# Mutating a nanobody against TusB

The target was the sulfurtransferase complex subunit TusB from Marinobacter: MTSLHTLHILNKTPGHPRSAACMEALRPGDALLLTENAVLALATSGCRGINIPVYALMPDVKARGLEQNAGEAALVSYPDMVDLTARAQHIISW

The starting nanobody was: EVQLQASGGGFVQPGGSLRLSCAASGATSDFYTMGWFRQAPGKEREFVSAIDTILSSIHYYADSVKGRFTISRDNSKNTVYLQMNSLRAEDTATYYCAWSVRARLTRSNPYWGQGTQVTVSS

Here is the predicted structure of the unmutated complex.
């Protein structure tokens, strides 16, 4: 039904080369999950224009004071993250 | 192309209830967020409610409908429902189903279905 091809899990800061590589790898049917320092992308407009679902792990967002910067990203709990990984055919950790 | 079919509108007295349905179909579509906007005559469309179709636990409501409206999804279908309770005259509007490939709906991005009329009057 509603399923993901690839879930991209990113934990690097927006300026990191792996973050750029992750963004270039995104395809229709994928989703992006921001964890750890990757949630800083919410503050830099780095997620604007991304035409796939973007999720950000709430504990990491909250720890960095970025709750009000979520924009079009959905904030998710750890149980939500587990559910999201279970729905993906492939998982790439960046 | 995505096709959205909304139904369930009607005439109801204040305090009454209605349940709207929106079925989505399309050969190439993975629907990530579906929901509802409404438009009263002479006003702009306003957000009502949305639900993430990947993670049904993620749902949103406009402040004006919190506690009265409940959005839900049938996990076996690309169908979302809006249960509208304690209806008021100000809820009178054409209700439009919408969807997006993003995790949240905005007025500027969603694809729209045809509207279904909800009229709340004595």
């Amino acid at each position: 039904m509603t399923s993901l091809h690839t879930l991209h899990i990113l934990n690097k800061t927006p300026g990191h080369p792996r973050s750029a590589a992750c963004m270039e790898a995104l395809r229709p049917g994928d989703a992006l999950l921001l964890t750890e320092n990757a949630v800083l992308a919410l503050a830099t407009s780095g997620c604007r224009g991304i035409n796939i679902p973007v999720y950000a792990l709430m504990p990491d967002v909250k720890a960095r004071g970025l709750e009000q910067n979520a924009g079009e990203a959905a904030l998710v709990s750890y149980p939500d993250m587990v559910d999201l990984t279970a729905r993906a055919q492939h998982i790439i950790s960046w | 192309e995505v096709q959205l079919q909304a139904s369930g509108g009607g005439f109801v007295q204040p305090g009454g209830s209605l349940r709207l349905s929106c079925a989505a179909s399309g050969a190439t579509s993975d629907f990530y967020t579906m929901g509802w906007f409404r438009q009263a005559p002479g006003k702009e469309r306003e957000f009502v409610s949305a639900i993430d179709t990947i993670l049904s636990s993620i749902h949103y409501y406009a402040d004006s409908v919190k506690g009265r409206f409940t959005i839900s999804r049938d996990n076996s279908k690309n169908t979302v429902y809006l249960q509208m309770n304690s209806l008021r005259a100000e809820d009178t509007a054409t209700y439009y189903c919408a969807w997006s490939v993003r995790a949240r709906l905005t007025r500027s991005n969603p694809y729209w279905g045809q509207g279904t009329q909800v009229t709340v009057s004595s």

Numbering runs sequentially along each chain, not by an antibody scheme. The site spanned target strands bearing Y55 and A74, a helix bearing D80, D83, L84 and R87, and loops around N51 and E72. The nanobody's CDR2 met the helix and Y55, while CDR3 lay against the loops.

All structures and effects on binding were computed, not measured. Each candidate was made from, and compared with, the best design so far, called the reference.

## D52E/V101H/R102Y

Binder D52 hydrogen-bonded to target Y55, and V101 touched target N51. Binder R102 formed hydrogen bonds to target I50 and N51 and a salt bridge to E72. The candidate was predicted to bind more weakly. No reliable pose emerged, leaving the cause unclear.

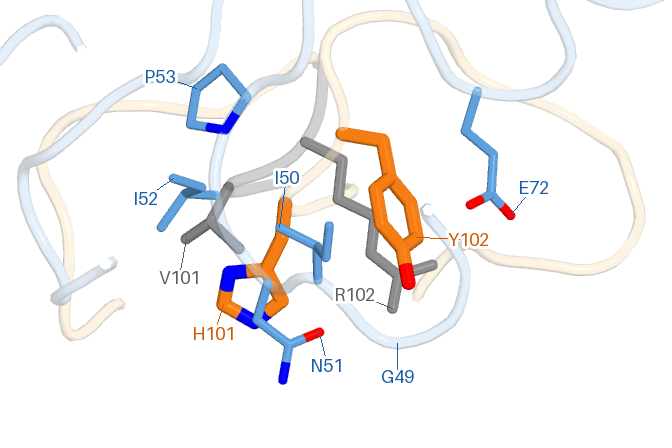
R102Y and V101H near target I50, N51 and E72, with old side chains gray, new ones orange and target residues blue. Dashes in these pictures mark polar contacts in a single prediction; the text counts only contacts that most of the models share.

## I54N

Binder I54 packed against target T2 and L4, and its backbone bonded to R87. Predicted affinity fell. Asparagine kept that bond and added one to target Y55, but lost the packing, suggesting that nonpolar contact mattered more here.

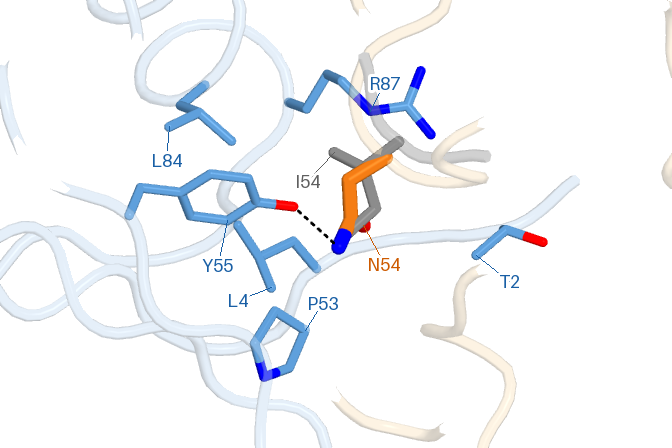
I54N near target L4, Y55 and R87.

## D52A/I54D/L55H

Besides D52 and I54, this candidate replaced binder L55, which rested on target D80, D83 and L84. It was predicted to bind far more weakly and had no dependable pose. Removing a hydrogen-bond acceptor and two hydrophobic side chains together may have cost too much.

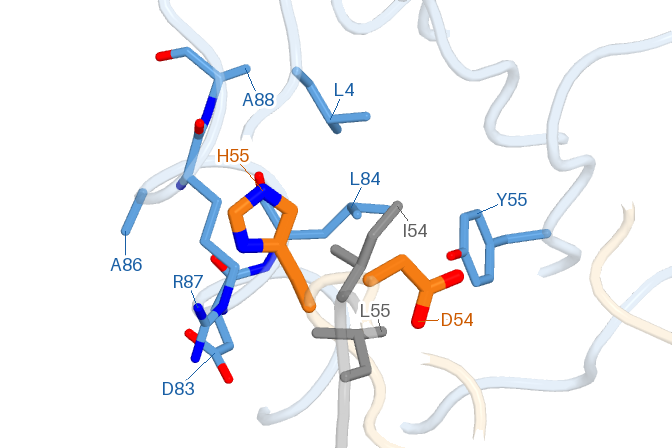
L55H and I54D, overlaid on the reference pose, near target D83, L84 and R87.

## T53A/L55F/I58L

Binder T53 grazed target T2, L55 lay on the helix, and I58 touched target Y55 and A74. The mutations were predicted to diminish binding. Phenylalanine kept the helix contacts and reached target Y55, but L58 made little contact and hydrogen bonds to target D80 and R87 disappeared. CDR2 had perhaps shifted unfavorably.

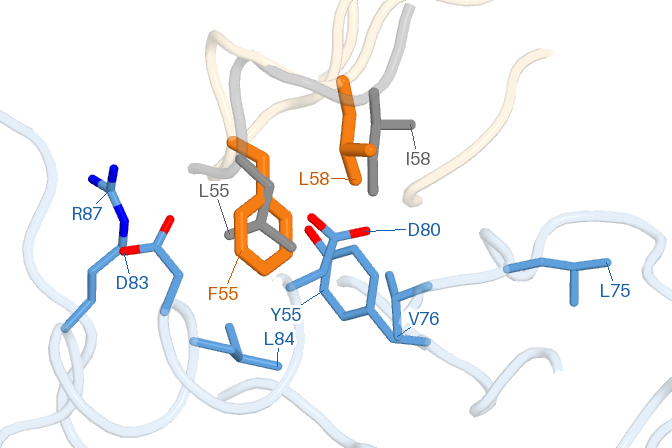
L55F and I58L near target Y55, D80 and L84.

## D52E

Binder D52, the partner of target Y55, now changed alone. The mutation was predicted to be harmless, leaving binding about the same, and was not kept. Glutamate preserved the hydrogen bond and packing, so either carboxylate apparently suited the tyrosine.

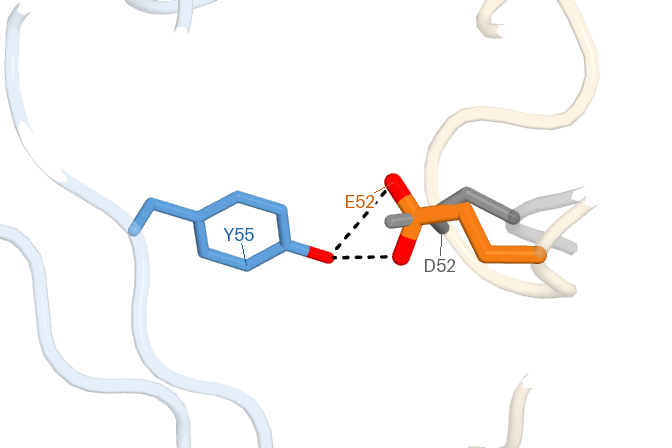
D52E beside target Y55.

## F31T/D52E/I54V

Binder F31 only brushed target T2, while D52 held target Y55 and I54 touched target T2 and L4. Predicted affinity rose, and this candidate became the reference. T31 packed against target P53, V54 retained target L4 and R87, and binder R104 gained a backbone bond to target E72. Since D52E alone was neutral, the gain probably required one or both of the smaller side chains.

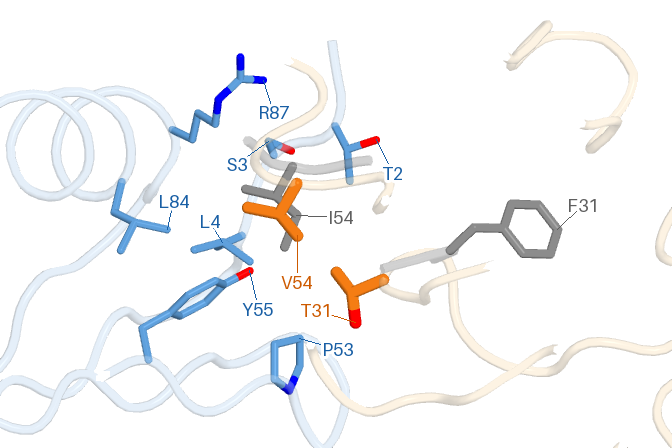
I54V and F31T near target L4, P53 and R87.

## V54F

Binder V54 touched target L4 and bonded through its backbone to R87. The mutation was predicted to be very harmful. Phenylalanine reached more of the target, including T2 and L84, but binder T31 lost target P53 and binder T53 lost its bond to target T2. The ring probably displaced its neighbors.

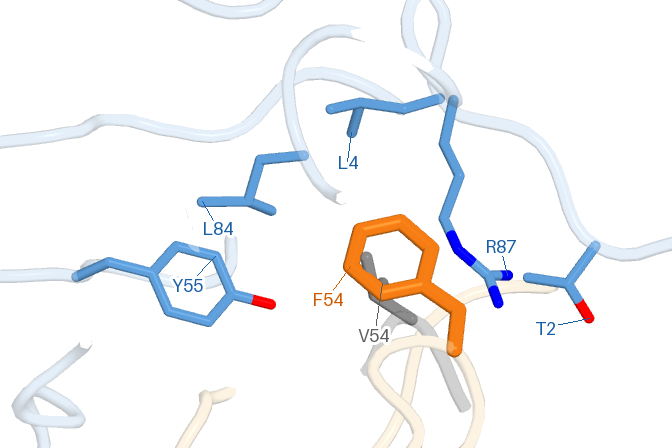
V54F near target T2, L4 and L84.

## T53I/V54Y/R102E

Binder T53 made a backbone bond to target T2, V54 touched target L4, and R102 paired with target E72. Predicted affinity fell sharply, and the pose was uncertain. Another ring at 54, or a negative charge facing target E72, could have been responsible.

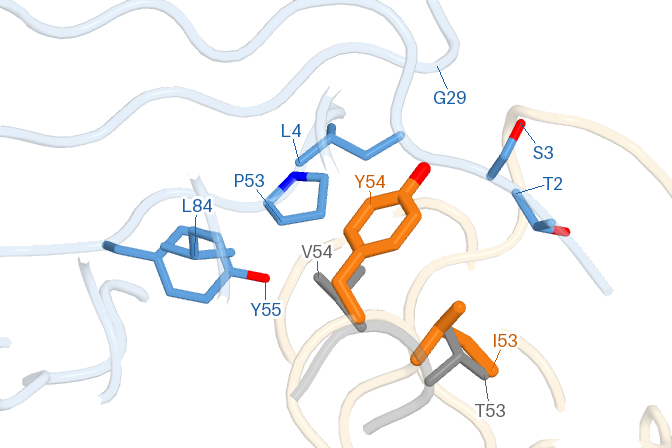
V54Y and T53I near target T2, L4 and P53.

## R102Y/A103D/R104H

Binder R102 bridged target N51 and E72, A103 nestled against target P53, Y55 and A74, and R104 lay along target residues 72–74. The candidate was predicted to bind much more weakly. Without a trustworthy pose, one could only suspect the cost of removing two positive charges near target E72 and putting aspartate on a nonpolar patch.

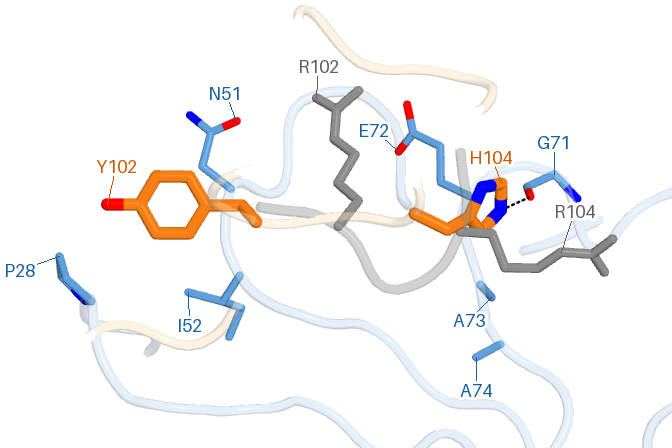
R102Y and R104H near target N51, E72 and A74.

## E52D/I58Y/R102N

Binder E52 held target Y55, I58 skimmed target V76, and R102 engaged target I50, N51 and E72. These mutations were predicted to diminish binding greatly. D52 kept its hydrogen bond and Y58 packed on target A74 and V76, but N102 contacted only target E72. Losing the salt bridge and the bonds to target I50 and N51 was a plausible cause.

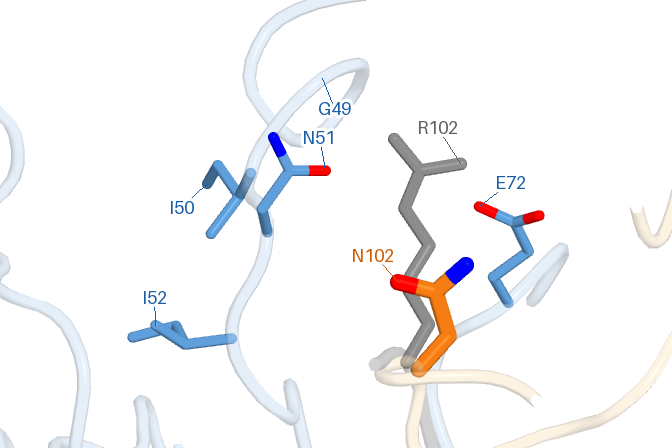
R102N near target I50, N51 and E72.

## I58S/V101H/R102Y

Binder I58 had little contact, V101 touched target N51, and R102 retained its polar network. The candidate was predicted to bind more tightly and became the reference. S58 made no steady contact, and H101 stayed on target N51. Y102 hydrogen-bonded to the target backbone at G49, I50 and N51 and to the N51 side chain, and packed against target N51, V54 and E72. This fit plausibly compensated for the salt bridge.

The first candidate had also carried E52, H101 and Y102, differing only at 31, 54 and 58, so their predicted value depended on context.

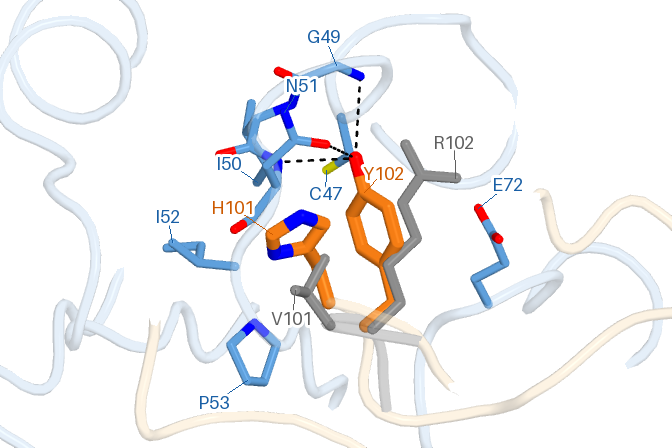
R102Y and V101H near target G49, I50, N51 and E72.

## E52Y

Binder E52 both packed against and hydrogen-bonded to target Y55. Predicted affinity fell steeply, with no convincing pose. A bulky, neutral ring apparently could not replace the carboxylate.

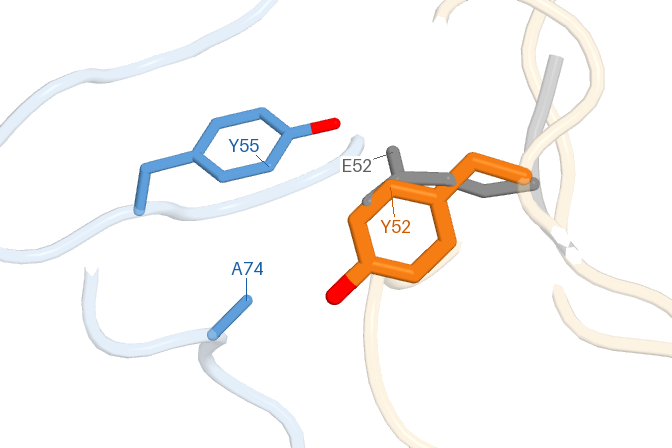
E52Y, overlaid on the reference pose, near target Y55 and A74.

## T31F/E52N/H101P

Binder T31 touched target G29 and P53, E52 held target Y55, and H101 met target N51. The combination was predicted to be very harmful, and its placement was unresolved. Renewed bulk at 31, lost charge at 52 or a proline constraining CDR3 might each have contributed.

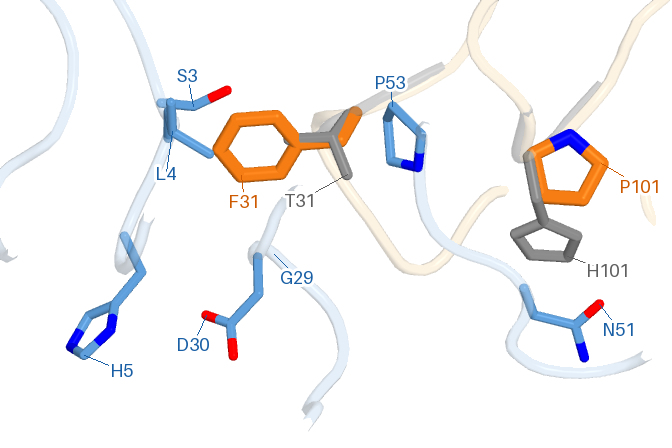
T31F and H101P, overlaid on the reference pose, near target G29, N51 and P53.

## L55N

Binder L55 lay between target Y55 and helix residues D80, D83 and L84. The candidate was predicted to bind far more weakly and lacked a reliable pose. Despite the nearby acids, this position seemed to need hydrophobic packing, which asparagine could not supply.

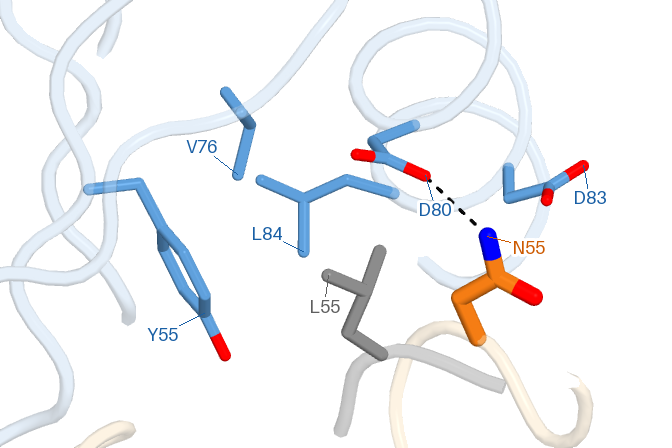
L55N near target Y55, D80, D83 and L84.

## L105I

Binder L105, in CDR3, had no lasting target contact. The mutation was predicted to boost binding and entered the reference. Isoleucine made no lasting contact either, so direct interactions did not explain the gain. Its β-branched side chain may have influenced the loop's shape.

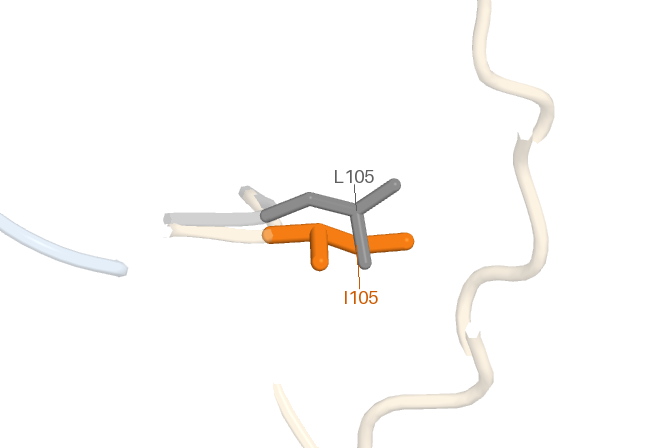
L105I, with no target residue close enough to be drawn.

## S29L/L55M/T106A

Binder S29 hydrogen-bonded to the backbone of target G29, L55 packed on target Y55 and the helix, and T106 touched target E72. Predicted affinity fell markedly, and no credible pose was found. All three mutations altered existing contacts, so none could be singled out.

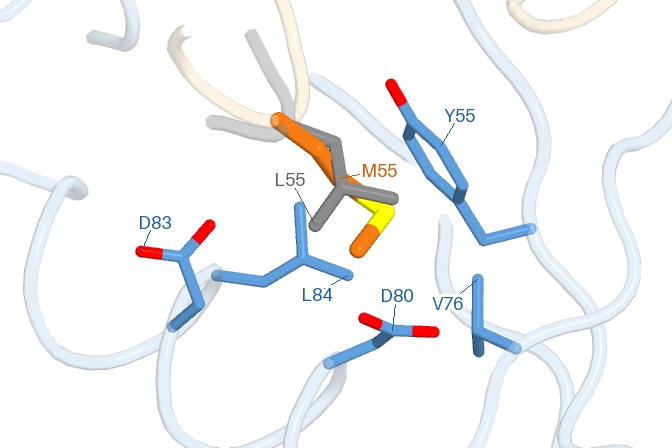
L55M, overlaid on the reference pose, near target Y55, D83 and L84.

## The best design and the target's preferences

The best design carried F31T/D52E/I54V/I58S/V101H/R102Y/L105I: EVQLQASGGGFVQPGGSLRLSCAASGATSDTYTMGWFRQAPGKEREFVSAIETVLSSSHYYADSVKGRFTISRDNSKNTVYLQMNSLRAEDTATYYCAWSHYARITRSNPYWGQGTQVTVSS

It was predicted to bind far more tightly than the starting nanobody, with a confidently modelled interface.

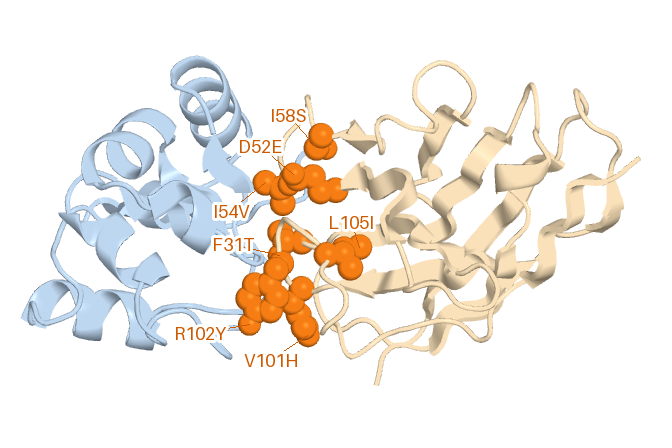
The final complex, with the target pale blue, the binder pale orange and the mutated side chains as orange spheres.

In CDR2, the predictions favored a carboxylate at 52 for target Y55, a compact hydrophobic residue at 54, and leucine at 55 against the helix. In CDR3, they favored H101 and Y102 on the target's N51 loop, provided they came with T31, V54 and S58, whose individual roles were not separated. Binder A103 and R104 added packing on target A74 and backbone bonds to target E72, and isoleucine was preferred at 105.

The clearest things to avoid were asparagine at 54 or 55, phenylalanine at 54 and tyrosine at 52, each predicted to be harmful alone. Acids at 102 or 103 were also suspect, though tried only in combinations. Overall, the predictions favored side chains that fitted without disturbing their neighbors over those that merely touched more of the target.